# Supplementary Note: Edits to an Antibody Fv Against a Paramecium Ubiquitin-Related Modifier 1 Homolog

The target was the ubiquitin-related modifier 1 homolog from Paramecium, and the binder was an antibody Fv.

Target sequence: MKIIVDFGGGLDICFENKKELTLEFEEQQIKMTDLITRLKTLCNPKKLDFFYTQQLRPGILVLINDADWELEDKEEAQLQHNDRVSFISTLHGG

Starting design: VH: QVQLQQSGPELVRPGVSVKISCKGSGHSSDDYHMHWVRQSHVKSLEWIGVIDPEIGATNYNQRFKGKATMTVDKSSSTAYLELARLTSEDSAIYYCSRTDFYGSEIETYWGQGTTLTVSS VL: DIMLTQSPLSLPVSLGDQASISCRSSQGLGYRWGAHLLEWYLQKPGQSPKLLIYKLSRRESGVPDRFSGSGSGTDFILKISRVEAEDLGVYYCFQHSDSSNTFGGGTKLEIK

A model of the two together, with the target as the first chain:
């Protein structure tokens, strides 16, 4: 399956200044935690603390298809092919 | 409940620096951001910046870069705003505001304000 | 900087009235998520500002459900379904999109 990920609020700095990624997974069912785990491996190690420490950094807005992930069960949200997931920092401006 | 107590009013001459403190009590979350905001009769509310004390990350309003410096002493639960090379345009009430994160929920708290008067 | 223009500057009401406060941004609040970065604050006389609404439409804990926020593009509205005496004061919109964080100029809600 494919997931589209985009970044706002300057988080793209953590991902080689890429504002959008298309990620492919062999699994037919993945959760938001699986996506975050993949993103942690793609994140610049020197900037990882801006994205994730013991949890996704507080103040990062997470949207699944433009809806707050709280409506989709957050970390346990089930993702579908071509879902768009957005991560927007409210701390970093660029 | 978290309460934020700011340092008292400051009357200073142009060109000096001042350091305003914001001490928290009744702390209930380790995950928080501290914001600084000022309010003047002329420009109303202006956002100065935000600091994440856990990682030491800051984001400053471009207009306050070089003017303002934010720090936090986690051991004393005290945030500081230092303002350099003061002019009369810096006269305002300065507020600290704390946003505590509980998963996807937030709680916000505001200090009582610190009046800064810069006179020549 | 994104400018936020509030209207009206002063809104006289009777208790129990519905009130609507407008906030217009000088440009869209960014990409797909911009509206999620709009907030509303109330400052009562002699007090610090207090958060009412964040993420466009989510009420902070303890904020009565007579308050609702909405909007899209450049146009945002705070509605109060039945104004009570405790609602009087100055309302500010605030945005924190990519490049700037700005407040509106304020709207004073006052008794006729």
């Amino acid at each position: 399956m494919k997931i589209i990920v985009d970044f706002g609020g300057g988080l793209d700095i953590c991902f080689e200044n890429k504002k959008e990624l298309t990620l492919e997974f062999e699994e037919q069912q993945i959760k938001m935690t699986d996506l975050i785990t993949r993103l942690k491996t793609l994140c610049n190690p020197k900037k990882l603390d801006f994205f994730y420490t013991q949890q996704l950094r507080p103040g990062i807005l997470v949207l699944i298809n433009d809806a707050d992930w709280e409506l989709e069960d957050k970390e346990e949200a089930q993702l579908q092919h071509n879902d768009r997931v957005s991560f927007i920092s409210t701390l970093h401006g660029g | 409940q978290v309460q934020l107590q700011q340092s008292g009013p400051e009357l200073v001459r142009p060109g000096v620096s001042v350091k305003i403190s914001c001490k928290g009590s009744g702390h209930s979350s380790d995950d928080y951001h501290m914001h600084w905001v000022r309010q003047s009769h002329v420009k109303s509310l202006e956002w100065i910046g935000v600091i994440d004390p856990e990682i030491g990350a800051t984001n400053y309003n471009q207009r306050f870069k070089g003017k303002a410096t934010m720090t936090v002493d986690k051991s004393s639960s005290t945030a500081y705003l230092e303002l350099a090379r003061l002019t009369s345009e810096d006269s305002a009430i300065y507020y600290c505001s704390r946003t505590d994160f509980y998963g996807s929920e937030i709680e916000t708290y505001w200090g009582q304000g610190t009046t800064l008067t810069v006179s020549s | 900087d994104i400018m936020l223009t509030q209207s009206p500057l002063s809104l006289p009401v009777s208790l129990g009235d519905q009130a609507s406060i407008s906030c217009r941004s000088s440009q869209g609040l960014g990409y797909r998520w911009g509206a999620h970065l709009l907030e509303w604050y109330l400052q009562k006389p002699g007090q610090s500002p207090k958060l009412l609404i964040y993420k466009l439409s989510r009420r902070e804990s303890g904020v009565p459900d007579r308050f609702s926020g909405s909007g899209s593009g450049t146009d945002f509205i705070l509605k109060i379904s039945r104004v009570e005496a405790e609602d009087l004061g100055v309302y500010y919109c605030f945005q924190h999109s990519d490049s700037s964080n700005t407040f509106g100029g304020g709207t004073k809600l006052e008794i006729k």

All structures here were modelled, and every statement about binding rests on computed interface scores, not on laboratory measurement. Residues are numbered sequentially along each chain.

## VH D52E + VH N59F + VL Y31D

The first design combined VH D52E, VH N59F and VL Y31D, and its predicted affinity was much lower than that of the starting design, which remained the reference. In the reference, D52 in CDR-H2 formed a salt bridge with target R57 and packed against target L91. Nearby, the N59 side chain hydrogen-bonded to the backbone of L91. VL Y31, in CDR-L1, had no steady contact. The model gave no reliable placement for the edited design, so its new contacts cannot be read. One plausible inference is that phenylalanine, which has no polar side-chain group, could not replace the hydrogen bond of N59. The three edits were not separated.

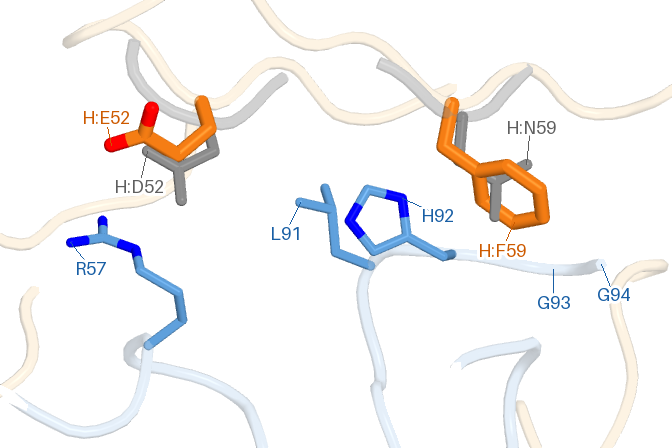
Close-up of VH N59F and D52E near target R57, L91, H92, G93 and G94, with the old side chains in gray, the new ones in orange and the target in blue; the variant is laid onto the earlier design's pose. Only one of the repeated predictions is pictured each time, with dashes for its possible hydrogen bonds; some don't hold up in repeat predictions, and the text doesn't count them.

## VH H33F + VH E54D + VL D98E

With VH H33F, VH E54D and VL D98E together, predicted affinity fell far below the reference, which was retained. The H33 side chain in CDR-H1 had hydrogen-bonded to the backbone of target P58 and packed on target L91. F33 lay against target R57 instead. D54 lost the packing that E54 had made on R57, and VL E98 in CDR-L3 made only marginal contact with target G8, G9 and K19. The binding pose also shifted. Phenylalanine cannot make histidine's side-chain hydrogen bond, which may have contributed, but the shared shift prevents blame from settling on any one edit.

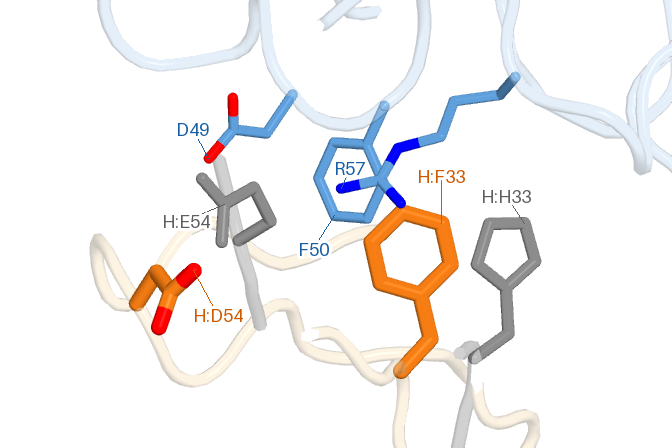
Close-up of VH H33F and E54D with target D49, F50 and R57, the old binder laid onto the new pose.

## VH E54D + VH G56D + VL S97G

This design carried VH E54D, VH G56D and VL S97G; it ranked plainly higher in predicted affinity and became the new reference. In CDR-H2, E54 had only packed on target R57, whereas D54 formed a salt bridge with it. That pairing of opposite charges is a likely contributor to the gain. Neither D56 nor VL G97 made steady contact, before or after the edits. Elsewhere, the unchanged VH S104 gained a hydrogen bond to target K74. D54 had also been present in the preceding, lower-ranked design, so its benefit appeared to depend on the surrounding pose and sequence.

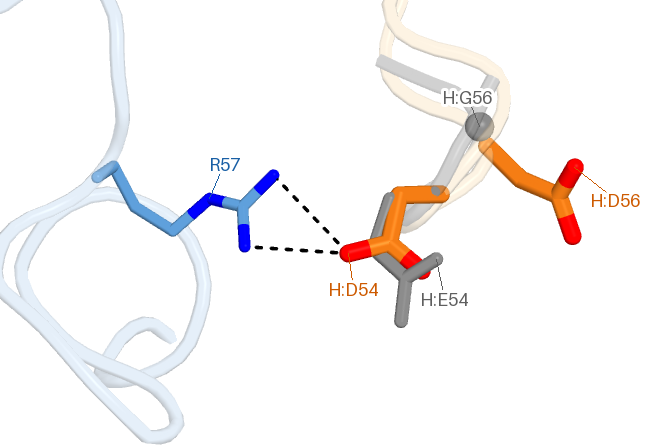
Close-up of VH E54D and G56D beside target R57.

## VH I55F + VL D98N

Pairing VH I55F with VL D98N gave a much lower predicted affinity, and the reference did not change. I55, in CDR-H2, had packed on target D49 and F50. The larger F55 kept D49 but exchanged F50 for R57, and neighbouring VH A57 also lost its packing on F50. The bulk of phenylalanine may have fitted this patch less well. VL N98 only grazed target G93 and G94, while S104 gained a hydrogen bond to target E70 that did not offset the predicted loss.

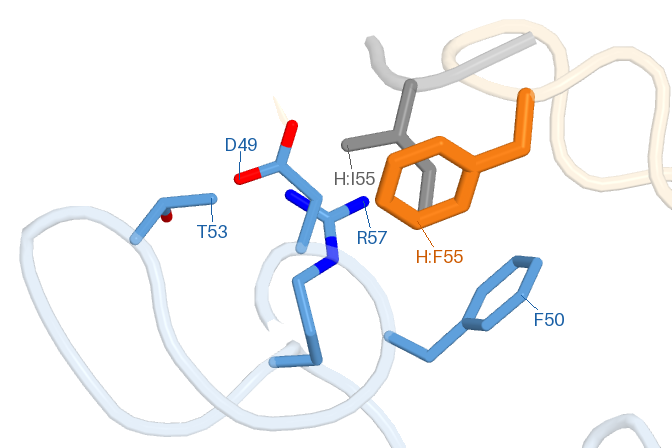
Close-up of VH I55F with target D49, F50, T53 and R57.

## VH D54L + VH I55Q + VH G103K

The next design replaced three heavy-chain residues, D54L, I55Q and G103K, and its predicted affinity dropped far below the reference, which stayed in place. D54 had held the salt bridge to target R57, I55 had packed on D49 and F50, and G103 in CDR-H3 had made slight contact with K74. No dependable pose was obtained for the variant. Leucine is uncharged and could not have kept the salt bridge to R57, a probable part of the loss. The separate effects of Q55 and K103 remain unknown.

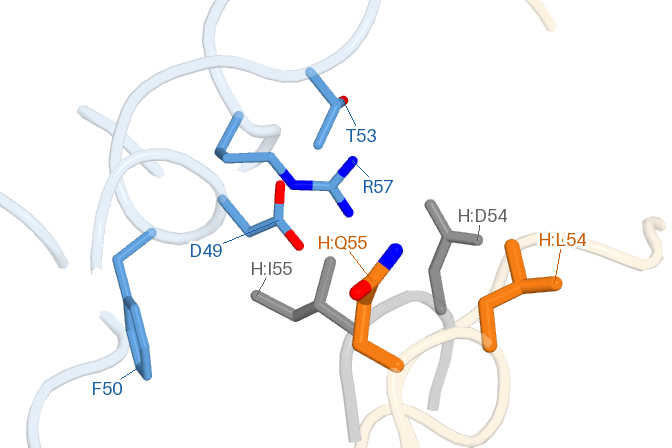
Close-up of VH I55Q and D54L near target D49, F50, T53 and R57, the variant laid onto the earlier design's pose.

## VH N59T + VL R32Y + VL D98E

VH N59T, VL R32Y and VL D98E were tested together, and the design ranked far lower in predicted affinity, leaving the reference unchanged. R32, in CDR-L1, had formed salt bridges with target D6 and D66, despite lying close to the like-charged R84. Y32 merely brushed D66. Tyrosine lacks arginine's positive charge, so loss of those salt bridges is a reasonable partial explanation. T59 no longer packed on target H92, and E98 came only loosely near D12 and K19. The pose shifted, and VH H33 and D52 both lost their packing on L91.

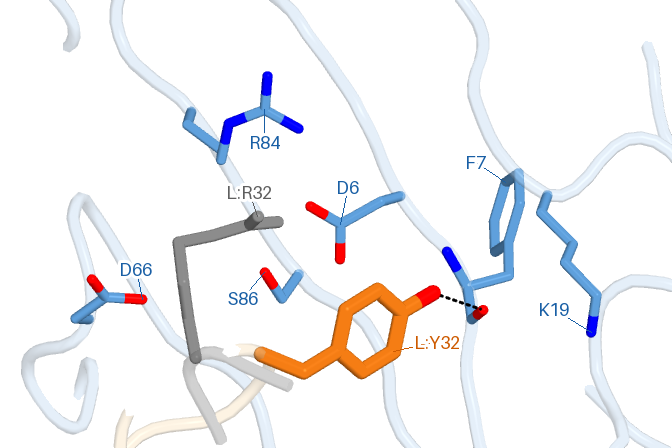
Close-up of VL R32Y with target D6, F7, K19, D66, R84 and S86.

## VH D31K + VH D54M

This pair, VH D31K and VH D54M, brought a large decrease in predicted affinity, so the reference was kept. D31 in CDR-H1 had hydrogen-bonded to target Q55 and packed on P58; K31 retained only the P58 packing. M54 made no steady contact where D54 had bridged R57. Loss of the negative charge at position 54 probably mattered, though D31K may have contributed as well. VH D52 and I55 packed on R57 in the new model, but D52 no longer packed on L91.

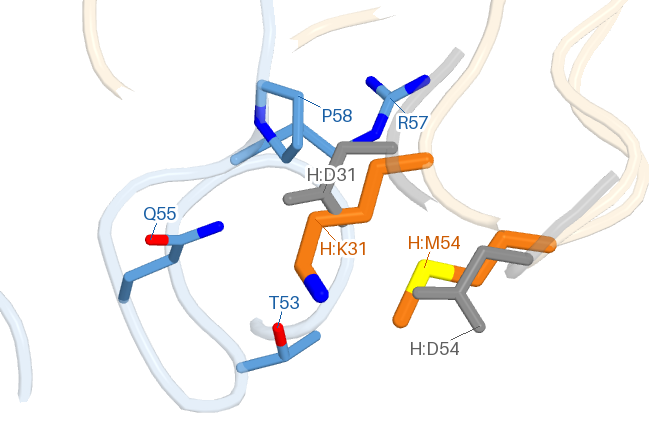
Close-up of VH D31K and D54M with target T53, Q55, R57 and P58.

## VH V50I + VH S104T + VL S100R

VH V50I, VH S104T and VL S100R together produced a much lower predicted affinity, and the reference stood. I50, in CDR-H2, still packed on target L91, as V50 had. In CDR-H3, S104 had packed on target E70 and hydrogen-bonded to K74, whereas T104 only packed on K74. VL R100 touched nothing steadily, like S100 before it. The pose shifted and cost the packing of VH H33 and D52 on L91 and of N59 on H92. The contacts do not show which edit caused the shift.

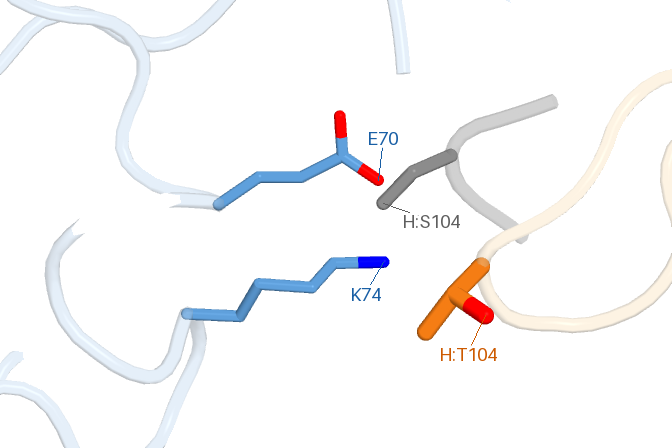
Close-up of VH S104T with target E70 and K74.

## VH V50Y + VH F101G + VL R32Y

For the combination of VH V50Y, VH F101G and VL R32Y, predicted affinity was again far below the reference, which was not replaced. V50's packing on target L91 disappeared, and Y50 made only weak contact with F50. F101 in CDR-H3 had packed on P58 and G59; G101 kept a backbone-to-backbone hydrogen bond with G59. Y32 packed on R84 but lacked R32's salt bridges to D6 and D66. Glycine has no side chain with which to replace phenylalanine's packing, a likely contributor. The pose also moved, so the three effects cannot be separated.

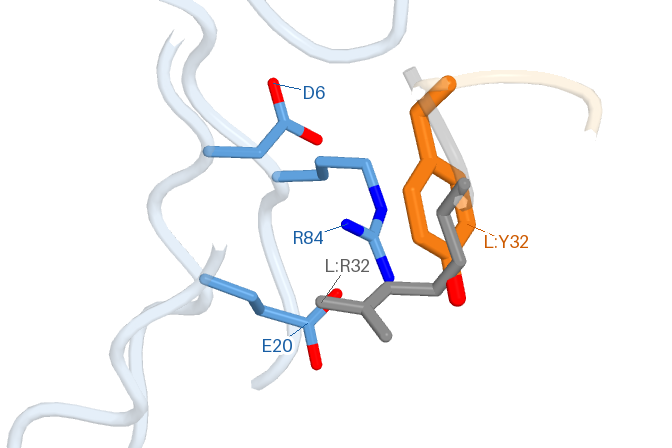
Close-up of VL R32Y near target D6, E20 and R84, the old binder laid onto the new pose.

## VH I55L + VH N59Q + VH S104N

Three heavy-chain edits, I55L, N59Q and S104N, yielded a design with much lower predicted affinity; the reference was unchanged. L55 still packed on target F50 but traded D49 for R57. Q59 had only slight contact with L91 and H92, where N59 had packed on H92. N104 kept its packing on E70 but lost the hydrogen bond to K74. These are modest chemical changes, and the contacts alone do not fully account for so large a predicted drop.

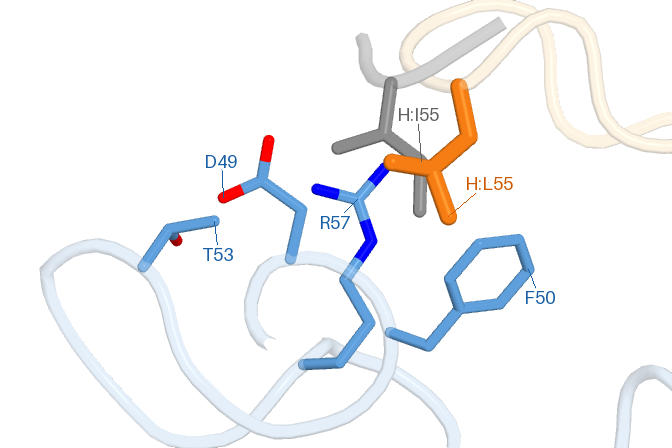
Close-up of VH I55L with target D49, F50, T53 and R57.

## VH D52E + VH N59D + VL D98G

VH D52E, VH N59D and VL D98G were combined, and the result ranked far lower in predicted affinity, so the reference carried on. E52 preserved the salt bridge to target R57 but not the packing on L91. D59 retained contact with H92 and added a side-chain hydrogen bond to its backbone, while the backbone of VL G98 also hydrogen-bonded to H92. The new hydrogen bonds did not rescue the prediction. The missing L91 packing may be part of the reason, but the contacts leave much unexplained.

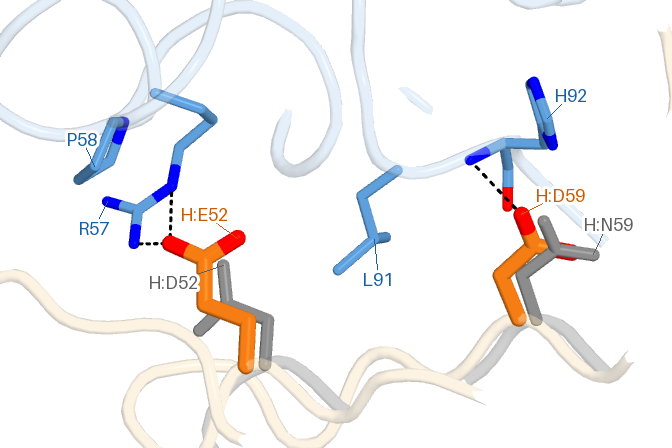
Close-up of VH N59D and D52E with target R57, P58, L91 and H92.

## VH I55Y + VH F101M + VL R32Q

With VH I55Y, VH F101M and VL R32Q in place, predicted affinity decreased sharply, and the reference was retained. The original residues had packed on target D49 and F50 (I55), packed on P58 and G59 (F101), and bridged D6 and D66 (R32). The variant had no trustworthy modelled pose. Glutamine is neutral and could not have reproduced the salt bridges of R32, which offers one likely reason among three simultaneous edits.

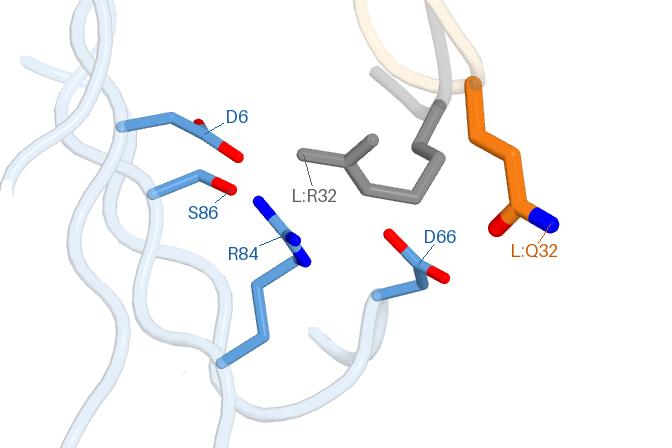
Close-up of VL R32Q with target D6, D66, R84 and S86.

## VL D98E + VL S99E

Two neighbouring CDR-L3 edits, VL D98E and VL S99E, raised predicted affinity plainly, and this design became the reference. D98 had made no steady contact. E98 packed on target G8, and its side chain hydrogen-bonded to the backbone of G9. The longer glutamate side chain probably helped it reach this loop. E99 made no steady contact, so its contribution is unclear. E98 had appeared in two lower-ranked designs, but there it had made only marginal contact in shifted poses.

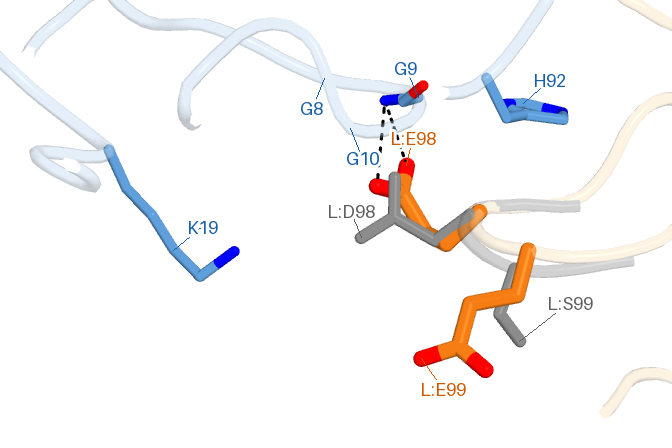
Close-up of VL D98E and S99E with target G8, G9, G10, K19 and H92.

## VH V50S + VH S104E + VL G97H

VH V50S, VH S104E and VL G97H gave a design of much lower predicted affinity, and the reference held. S50 made only slight contact with target L91, consistent with its smaller, more polar side chain packing less well than valine. E104 gained a salt bridge with K74 but sat close to the like-charged E70. VL H97 found no steady partner. The pose shifted, and packing by VH D52 on L91, VL L37 on L61 and VL E98 on G8 was lost.

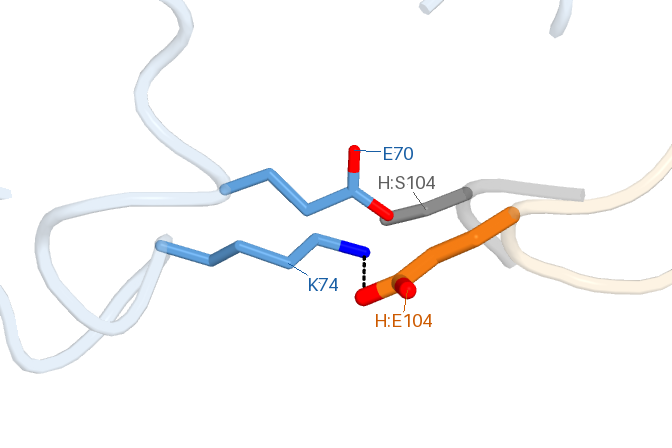
Close-up of VH S104E with target E70 and K74.

## VH E105Y + VL E99S + VL N101D

The last design joined VH E105Y, VL E99S and VL N101D; its predicted affinity was plainly higher, and it replaced the reference. In CDR-L3, N101 had made no steady contact, while D101 hydrogen-bonded to target H92. This new polar contact may have helped. S99, restored to the starting residue, came only marginally near H92. VH Y105 in CDR-H3 made no steady contact, as E105 had not, so the contacts do not reveal its effect. The gain came despite loss of the S104 hydrogen bond to K74.

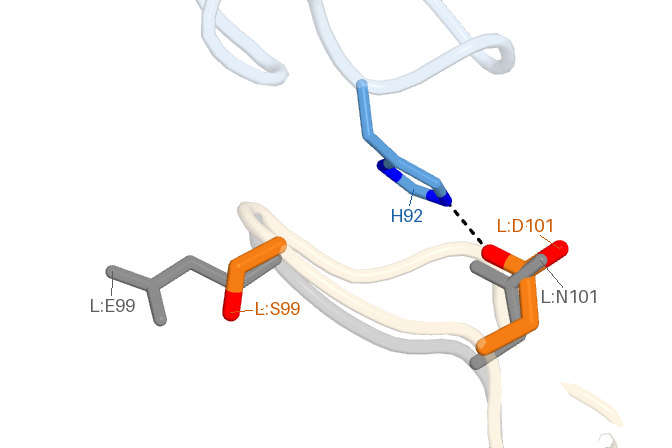
Close-up of VL N101D and E99S beside target H92.

## Final design

This last design was the best overall, with predicted affinity far above that of the starting design. It differed from the start by VH E54D, G56D and E105Y and VL S97G, D98E and N101D.

Final design: VH: QVQLQQSGPELVRPGVSVKISCKGSGHSSDDYHMHWVRQSHVKSLEWIGVIDPDIDATNYNQRFKGKATMTVDKSSSTAYLELARLTSEDSAIYYCSRTDFYGSYIETYWGQGTTLTVSS VL: DIMLTQSPLSLPVSLGDQASISCRSSQGLGYRWGAHLLEWYLQKPGQSPKLLIYKLSRRESGVPDRFSGSGSGTDFILKISRVEAEDLGVYYCFQHGESSDTFGGGTKLEIK

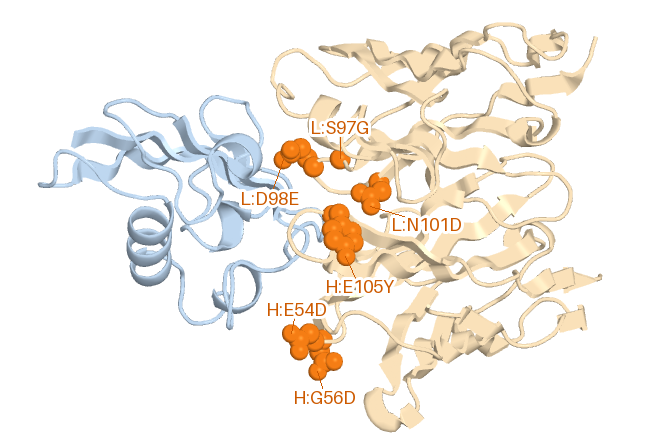
The whole final complex, with the target in pale blue, the binder in pale orange and the side chains that differ from the start shown as orange spheres.

## What this target wants from a binder

The predictions favor acidic VH residues facing target R57: aspartate at 52 and 54, with D52 also packing on L91. Leucine and methionine at 54 accompanied large predicted losses. On the light chain, they favor a positive charge at 32 to pair with target D6 and D66; neutral tyrosine and glutamine appeared only in lower-ranked designs.

Between these charged sites, the predictions favor compact, nonpolar VH side chains: valine at 50 against L91 and isoleucine at 55 against D49 and F50. Aromatic F101 suits P58 and G59. At VH 59, asparagine outlasted every replacement tried, although one of them kept its contact with H92. In CDR-L3, glutamate at 98 can reach G8 and G9, and aspartate at 101 can reach H92, provided the pose holds.

The predictions advise against removing the charges that face R57, D6 and D66, altering the L91 and F50 packing, or placing a negative charge at VH 104 near E70. Because every design combined edits, these remain preferences, not isolated effects.